Side-chain swaps in a minibinder for dTDP-glucose pyrophosphorylase

The target is dTDP-glucose pyrophosphorylase from Lactobacillaceae, possibly a single domain of it.

Target sequence: MDKVILDPNILRKYTLNKYIEAERKNRYIAADLKRKATAYARDVFLQAITYNVSFSWPTKLKFDWYLPDRRIDPDNWTFTQKFIFDGMQRAQIGKRVFLDNDNVKNIKGFDHDFYVDKENPRLEIYEMEVVHEI

Starting binder, the first template: MISFEELLKEFAELLKDEDIDEDEKREQLRNIGVIIDDIAEKGDVEETKKMVESLEKVMKENEEIAKALRRRYNMLKRRLERLKKEEESQ

Predicted starting complex, target first:
Amino acid sequence: MDKVILDPNILRKYTLNKYIEAERKNRYIAADLKRKATAYARDVFLQAITYNVSFSWPTKLKFDWYLPDRRIDPDNWTFTQKFIFDGMQRAQIGKRVFLDNDNVKNIKGFDHDFYVDKENPRLEIYEMEVVHEI
Amino acid sequence: MISFEELLKEFAELLKDEDIDEDEKREQLRNIGVIIDDIAEKGDVEETKKMVESLEKVMKENEEIAKALRRRYNMLKRRLERLKKEEESQ
């Protein structure tokens, strides 16, 4: 099963509370935060492409969070999903792009689960089977 | 691992496409640069060798790519020389 790994110690710079704080300061700080978060995610998915890691769209996605501690609430972490999807769409080299569009046609759903792993903090993202009703 | 030669050839074709705007071409070049920089930092001898060989082949055939990627090519060549010396001292 193909997984893509991101670093919560990097993503904690781009949580919801960090974004709100940046917006309240001024729009240029908030725009810079968006740019940096998207660039980090893009670089992760570019690396995935080079190692032939891909998702078969449409799919449902699983996010397994292994957090370094419990200080930041789940809704702050899940906010970073916006930048992760933007990064997937910007991870393009030649004819390859990780995700062409983050719409309902491609993304059928997503689940988030939260664990604590102080020794190996990470976010794992992978495909889940899409269950179709008859 | 994808074929770096195929990737670089696809990018060379993209540069010739008049329907693709210059901002997209620039972003594609930046993304190729990210991949090369990652190999230059932490690639093993085989990954580094494959990229060097692919660059040599494509840069010989495409002056615009040769100009855009010369610095990164030189950086990879230096890494490849270091990695080969490390193997010889074992």
């Amino acid at each position: 099963m193909d997984k893509v790994i991101l670093d919560p110690n990097i993503l904690r710079k781009y949580t919801l509370n960090k974004y709100i704080e940046a917006e309240r300061k001024n729009r240029y700080i908030a725009a810079d935060l968006k740019r940096k978060a998207t660039a980090y995610a893009r670089d992760v998915f570019l690396q995935a492409i080079t190692y032939n890691v891909s998702f078969s769209w449409p799919t449902k996605l699983k996010f397994d969070w292994y957090l370094p501690d419990r200080r930041i609430d789940p809704d702050n972490w899940t906010f970073t999903q916006k930048f992760i999807f933007d990064g997937m769409q910007r991870a393009q080299i030649g004819k390859r792009v990780f995700l062409d569009n983050d719409n309902v046609k491609n993304i059928k759903g997503f689940d988030h689960d939260f664990y604590v792993d102080k020794e190996n903090p990470r976010l794992e993202i992978y495909e889940m089977e899409v269950v179709h009703e008859i | 691992m994808i074929s770096f030669e195929e990737l670089l050839k696809e990018f060379a074709e993209l540069l010739k496409d008049e329907d693709i705007d210059e901002d997209e071409k620039r972003e594609q070049l930046r993304n190729i640069g990210v991949i090369i920089d990652d190999i230059a930092e932490k690639g093993d001898v085989e990954e580094t060798k494959k990229m060097v060989e692919s660059l040599e082949k494509v840069m010989k055939e495409n002056e615009e790519i040769a100009k855009a990627l010369r610095r990164r090519y030189n950086m990879l060549k230096r890494r490849l020389e270091r990695l080969k010396k490390e193997e010889e001292s074992q």

All structures and outcomes here are computed predictions, untested by experiment.

What does Met1→Gln do at the binder's tip, where methionine rests against target Tyr51? It is predicted to weaken binding greatly. Gln1 lies against target Asn52 instead, binder Ile2 loses its backbone hydrogen bond to target Thr50, and binder Glu47 loses its bond to Tyr51. The tip seems to slip out of place.

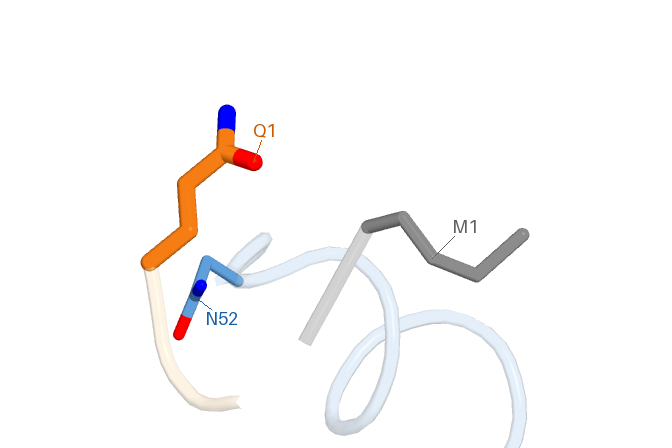
Met1→Gln near target Asn52, with the old binder laid onto the new pose, the old side chain gray, the new one orange and target residues blue. Each close-up shows one of several predicted models, with close polar atoms joined by dashes; a bond that most other predictions lack is treated as absent in the text.

How does Ile35→Val fare in the binder's second helix, where isoleucine meets target Thr50 and Ile93? The predicted loss is large, and no reliable bound arrangement emerges. Valine is just one carbon smaller, suggesting that this hydrophobic contact needs isoleucine's full reach.

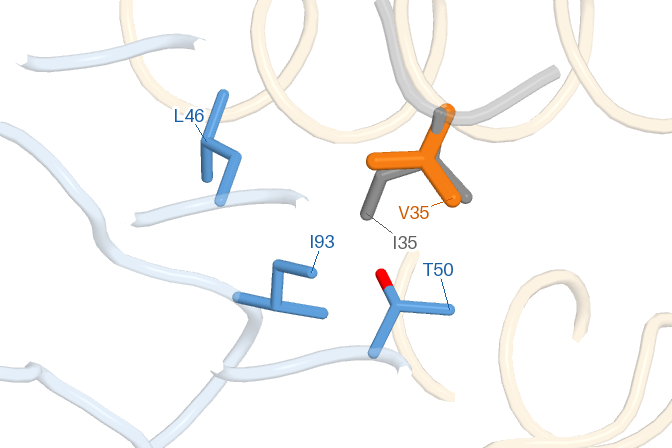
Ile35→Val with target Leu46, Thr50 and Ile93.

What follows from Glu24→Tyr/Asn31→Tyr? Binder Glu24 only grazes target Gln92, while Asn31 sits against target Leu46 and hydrogen-bonds to the backbone of Arg90 and Gln92. The pair is computed to be very unfavorable, leaving the binder's placement uncertain. A bulky ring probably cannot reproduce asparagine's close backbone bonds, though either swap could contribute.

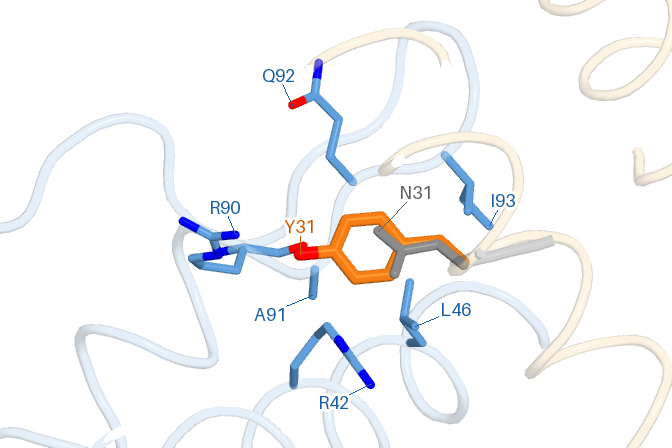
Asn31→Tyr, laid onto the template's pose, near target Leu46, Arg90 and Gln92.

What about Ile2→Met/Arg30→Lys? Binder Ile2 touches target Thr50 and bonds to it backbone to backbone, and Arg30 lies near the like-charged target Arg42. The variant is predicted to weaken binding sharply. Met2 keeps the Thr50 contacts and adds target Ile49 and Arg96, while Lys30 has no lasting partner. These contacts do not explain the loss.

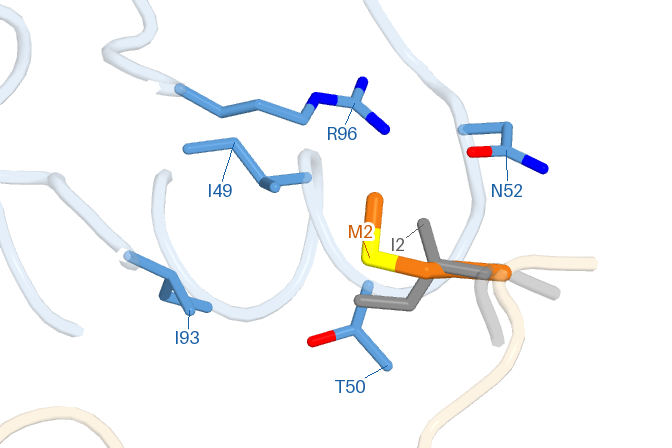
Ile2→Met with target Ile49, Thr50 and Arg96.

How does Asn31→Ile/Val34→Ser play out, given Asn31's bonds to the target backbone and Val34's contact with target Asp43 and Leu46? A large loss is predicted, with no dependable docking. Isoleucine's side chain cannot hydrogen-bond and serine offers Leu46 little nonpolar surface, so both swaps are plausible causes.

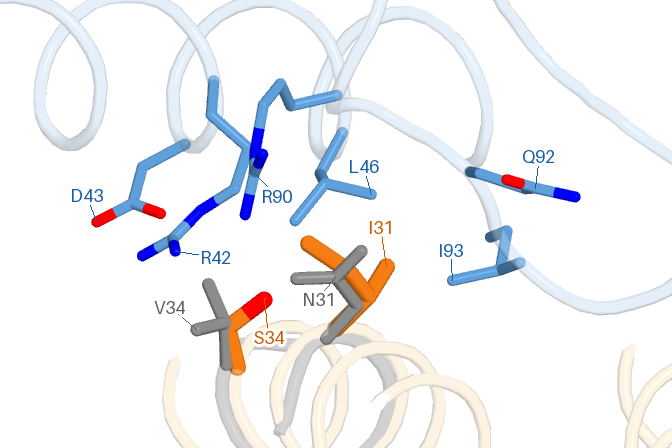
Asn31→Ile/Val34→Ser, laid onto the template's pose, near target Asp43, Leu46, Arg90 and Gln92.

What happens with Met1→Lys/Gln28→Asn? Binder Met1 touches target Tyr51, and Gln28 lies along target Gln92 and Ile93 while bonding to the Gly94 backbone. Predicted binding is about unchanged, and the template stays. Lys1 makes only glancing contact, but Asn28 keeps the Gly94 bond. New contacts, including a hydrogen bond from binder Glu24 to Gln92, may offset the lost packing.

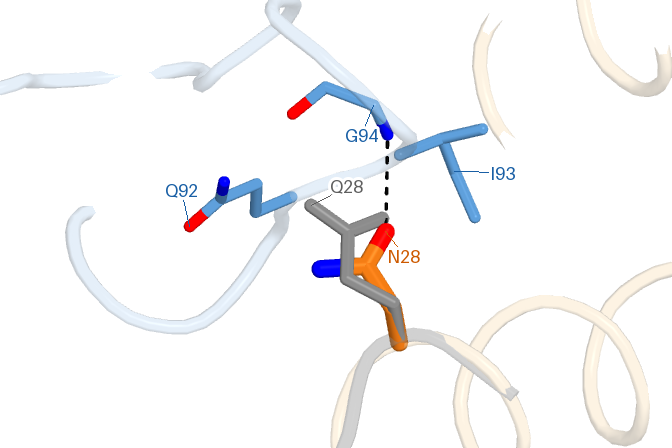
Gln28→Asn with target Gln92, Ile93 and Gly94.

What is the effect of Asn31→Asp/Glu47→Val, where binder Asn31 bonds to the target backbone and Glu47 to target Tyr51? It is computed to be highly unfavorable, and the model finds no convincing complex. Aspartate has asparagine's shape but cannot donate a hydrogen bond to a backbone carbonyl, which may matter here. Valine also cannot bond to Tyr51, so the cause is unresolved.

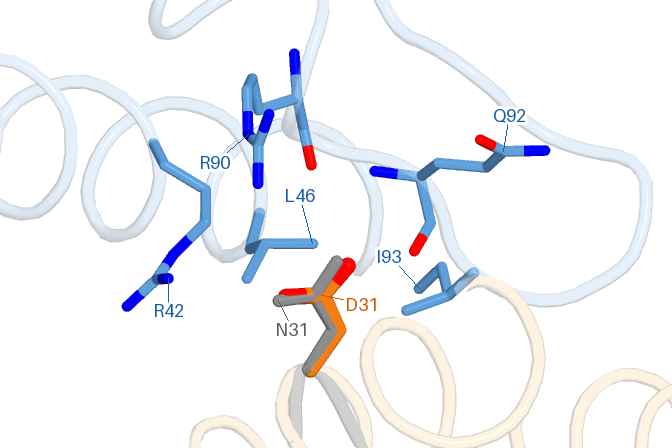
Asn31→Asp, laid onto the template's pose, near target Leu46, Arg90 and Gln92.

Where does Ile2→Tyr/Glu27→Phe lead, with binder Ile2 held against target Thr50 and Glu27 salt-bridged to target Arg90? The result is a large predicted loss. Tyr2 leaves Thr50 and bonds to target Asn52 and Arg96, while Phe27 merely leans on Arg90. The new contacts apparently cannot replace the charge pair, the hold on Thr50, or both.

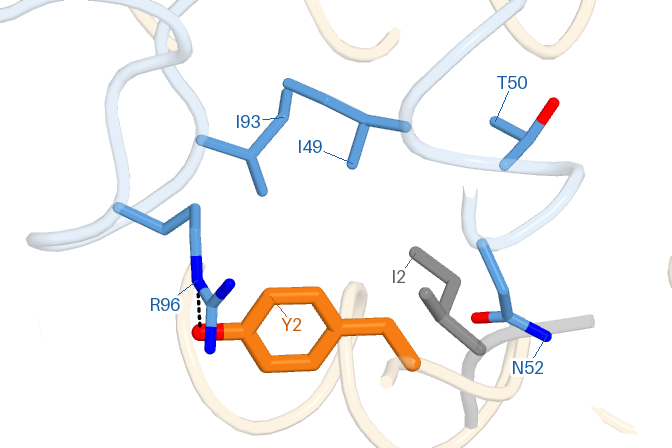
Ile2→Tyr with target Thr50, Asn52 and Arg96.

What comes of Asp38→Leu/Arg70→Lys? Binder Asp38, in the second helix, hydrogen-bonds to target Gln47, and Arg70, in the fourth, has no regular target contact. The pair is predicted to strengthen binding and becomes the template. Leu38 nestles against target Gln47 and Thr50, and binder Met1 gains contacts with target Thr50 and Asn52. Better packing and one less negative charge near target Asp43 may help. Lys70 stays out of contact, although its share cannot be separated.

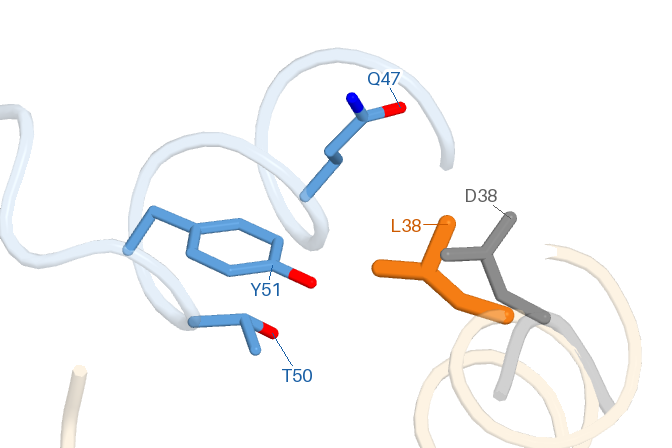
Asp38→Leu with target Gln47, Thr50 and Tyr51.

How does the new template respond to Val34→Thr/Ile35→Leu, where Val34 touches target Asp43 and Leu46, and Ile35 touches target Ile93? Binding is predicted to weaken greatly. Thr34 keeps valine's partners and Leu35 adds target Leu46 and Thr50, while binder Met1 loses its backbone bond to target Asn52. The contacts offer little explanation, but a hydroxyl or altered branching may fit this hydrophobic patch poorly.

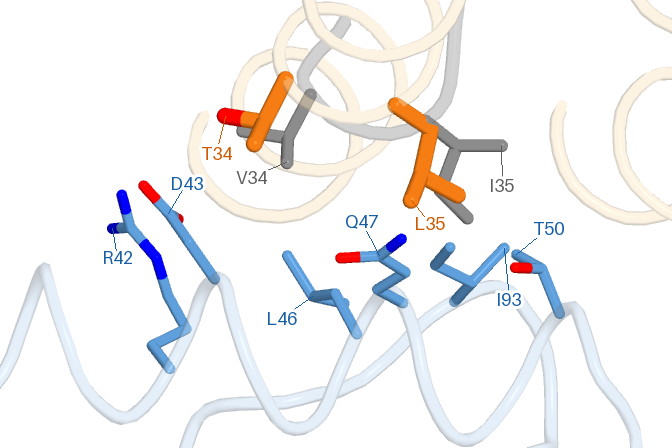
Val34→Thr/Ile35→Leu with target Asp43, Leu46, Thr50 and Ile93.

What does Leu38→Gln do, given that the binder's leucine lies against target Gln47 and Thr50? It brings a predicted gain and is carried forward into the template. Gln38 still rests on Gln47 and also hydrogen-bonds to the backbone of target Asp43. A longer, neutral amide likely suits this spot because it can both pack and bond.

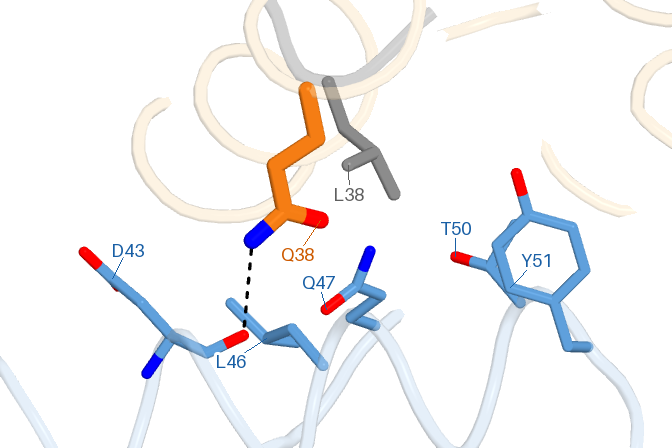
Leu38→Gln with target Asp43, Gln47 and Thr50.

What about Ile32→Met, at a second-helix position that only brushes target Ile93? The computed effect is neutral, so the swap is not kept. Met32 makes fuller contact with Ile93, but binder Leu7 loses its own, and binder Ile2 and Phe4 stop packing against target Thr50. Contact seems to be redistributed with no net benefit.

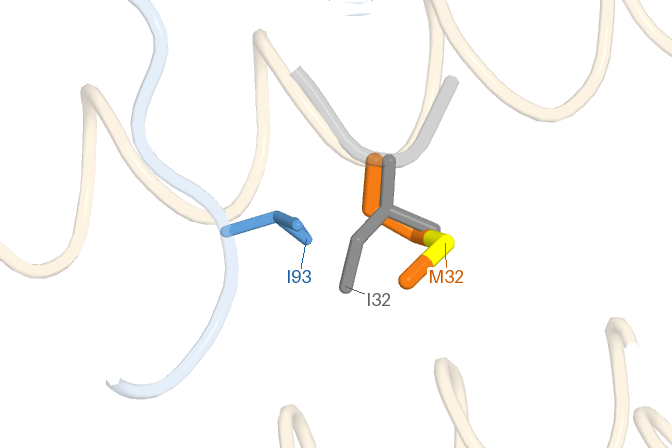
Ile32→Met with target Ile93.

How does Met1→Ser/Glu6→Ser turn out? Binder Met1 now covers target Thr50 and Tyr51, and Glu6, in the first helix, grazes target Arg96. The variant is computed to be unfavorable. Ser1 only skims target Asn52, while Ser6 hydrogen-bonds to Arg96. That bond may not repay the lost packing or the removal of a negative charge near the arginine.

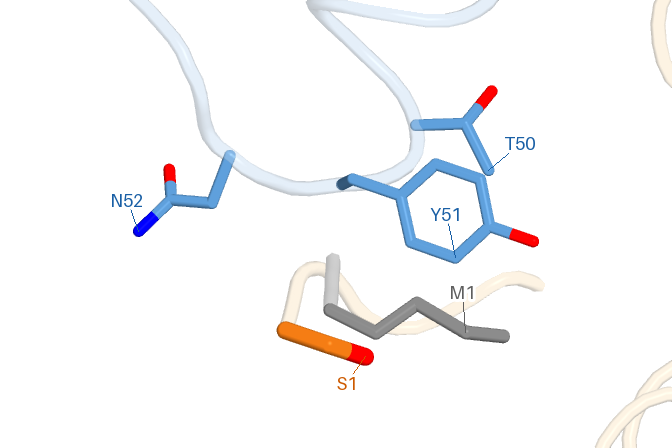
Met1→Ser with target Thr50, Tyr51 and Asn52.

What results from Met1→Gln/Arg30→Glu, with binder Met1 on target Thr50 and Tyr51, and Arg30 close to target Arg42? Predicted binding stays roughly level, and the template is retained. Gln1 keeps the Tyr51 contact this time, and Glu30 turns a like-charge encounter into a salt bridge. The bridge may offset a cost of Met1→Gln, but that swap was tried alone only on an earlier template.

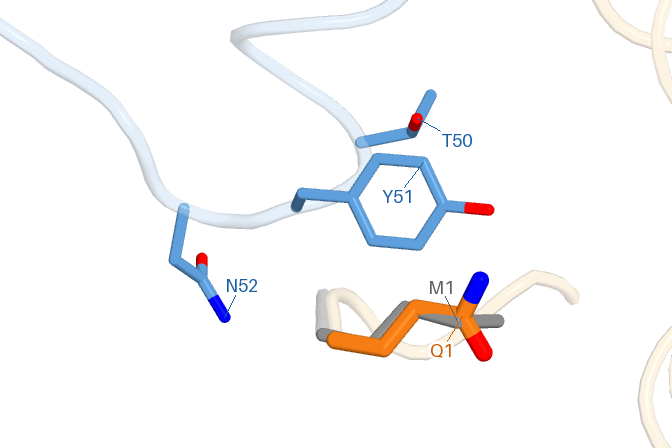
Met1→Gln with target Thr50, Tyr51 and Asn52.

What happens with Met1→His/Ile2→Val, when both original binder residues touch target Thr50 and Met1 also reaches Tyr51? The swaps are predicted to weaken binding. Both new residues hydrogen-bond to target Asn52, and Val2 rests on target Arg96. Neither holds Thr50, so the shifted tip is a likely cause.

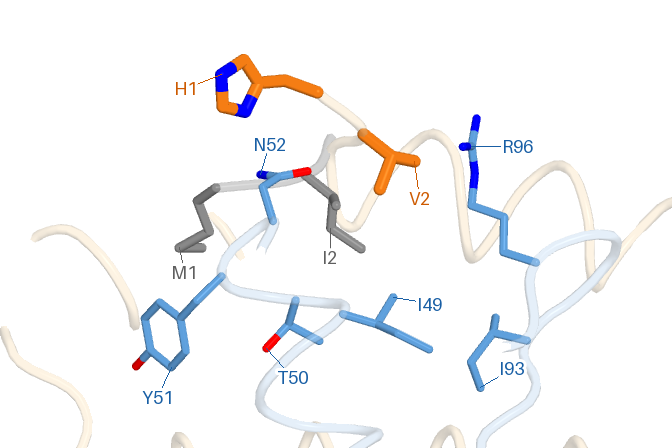
Met1→His/Ile2→Val with target Thr50, Tyr51, Asn52 and Arg96.

What does Glu6→Ser do alone, where the binder's glutamate has only slight contact with target Arg96? The outcome is a predicted loss. Ser6 has no steady partner, and contact with target Thr50 passes from binder Phe4 to Ile35. Glutamate may attract Arg96 from a distance. This swap could therefore account for the predicted loss with Met1→Ser/Glu6→Ser.

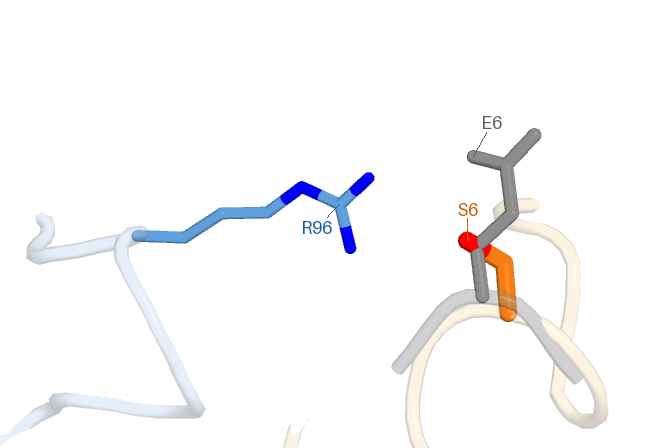
Glu6→Ser with target Arg96.

How does Glu27→Asp/Gln38→Asp fare? Binder Glu27 pairs with target Arg90, and Gln38 bonds to the target's Asp43 backbone and lies against Gln47. The variant is computed to be strongly unfavorable. Asp27 scarcely reaches Arg90, which now has binder Arg30 nearby, and Asp38 bonds to Gln47 instead of Asp43. Both side chains are probably too short, and negative charge returns near Asp43.

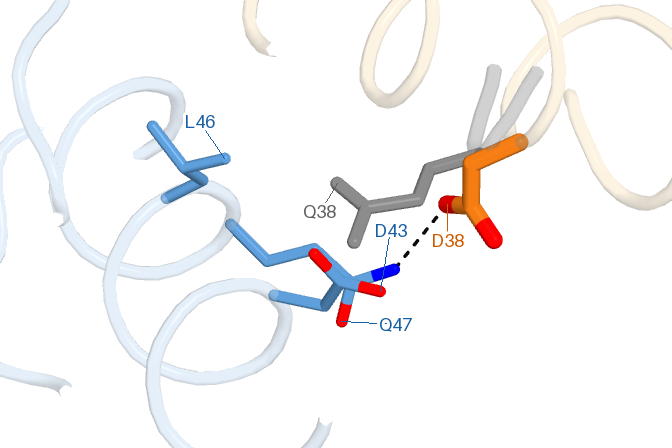
Gln38→Asp with target Asp43, Leu46 and Gln47.

What follows from Glu27→Gln/Val34→Leu, where binder Glu27 forms the salt bridge to target Arg90 and Val34 meets target Asp43 and Leu46? A large loss is predicted. Gln27 makes only a neutral hydrogen bond to Arg90, and Leu34 keeps Leu46 but trades Asp43 for target Arg42. The missing charge, the extra bulk or both may be responsible.

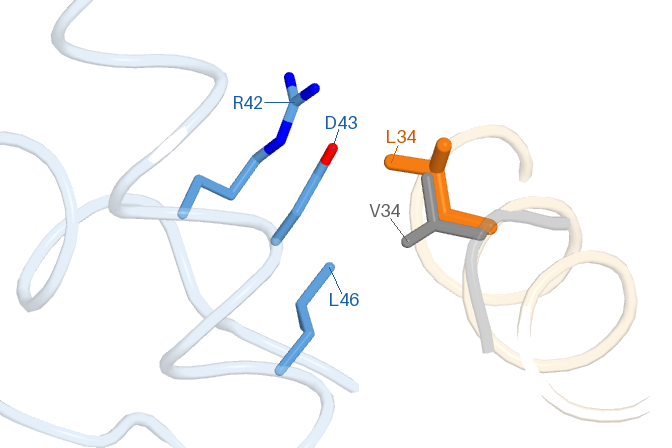
Val34→Leu with target Arg42, Asp43 and Leu46.

What does Met1→Asn/Glu10→Pro do, with binder Met1 against target Thr50 and Tyr51, and Glu10 salt-bridged to target Arg96? It is predicted to weaken binding severely. Asn1 hardly reaches methionine's partners, and Pro10 makes no consistent contact. Besides removing the charge pair, proline may distort the first helix, since it lacks a backbone NH.

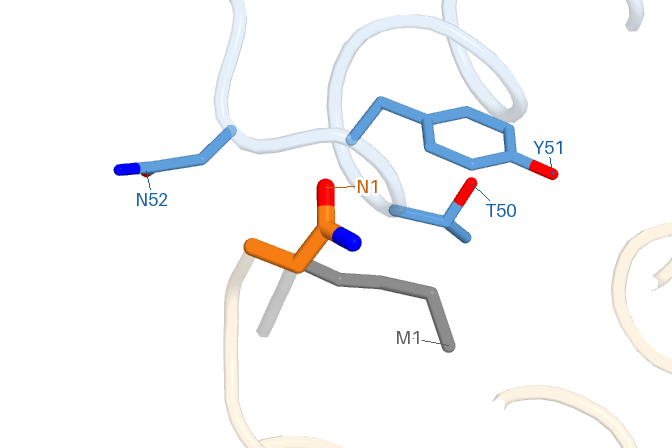
Met1→Asn with target Thr50, Tyr51 and Asn52.

The best design is the template carrying Asp38→Gln/Arg70→Lys. It has a confidently modelled interface and a large predicted gain over the start.

Final sequence: MISFEELLKEFAELLKDEDIDEDEKREQLRNIGVIIDQIAEKGDVEETKKMVESLEKVMKENEEIAKALKRRYNMLKRRLERLKKEEESQ

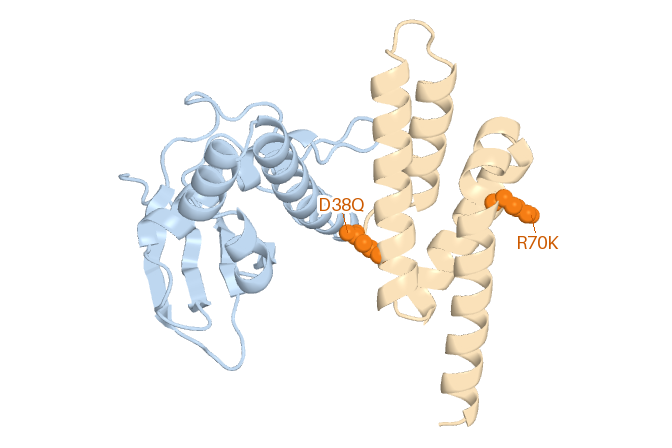
The whole final complex, with the target pale blue, the binder pale orange and the side chains that differ from the start as orange spheres.

The predictions favor a binder whose second helix fits closely against target Leu46 and Ile93, with a compact nonpolar Val34, a full-length Ile35, and an Asn31 amide that bonds to the target backbone at Arg90 and Gln92. Binder position 28 also bonds to backbone, at target Gly94, and glutamine or asparagine can serve. Position 38 does best with glutamine, which packs on target Gln47 and reaches the Asp43 backbone.

Around this core, the predictions favor binder glutamates at 27, facing target Arg90, and at 6 and 10, near target Arg96. At the tip, they favor Ile2 bonded to target Thr50 and Met1 resting on Thr50 and Tyr51, though position 1 tolerates change in some combinations. They argue against aspartate at 38, proline within the first helix, shortening or neutralizing Glu27, and replacing residues 31, 34 or 35. Much of this evidence comes from paired swaps, so it is firmest for positions 6, 35 and 38, where single swaps support it.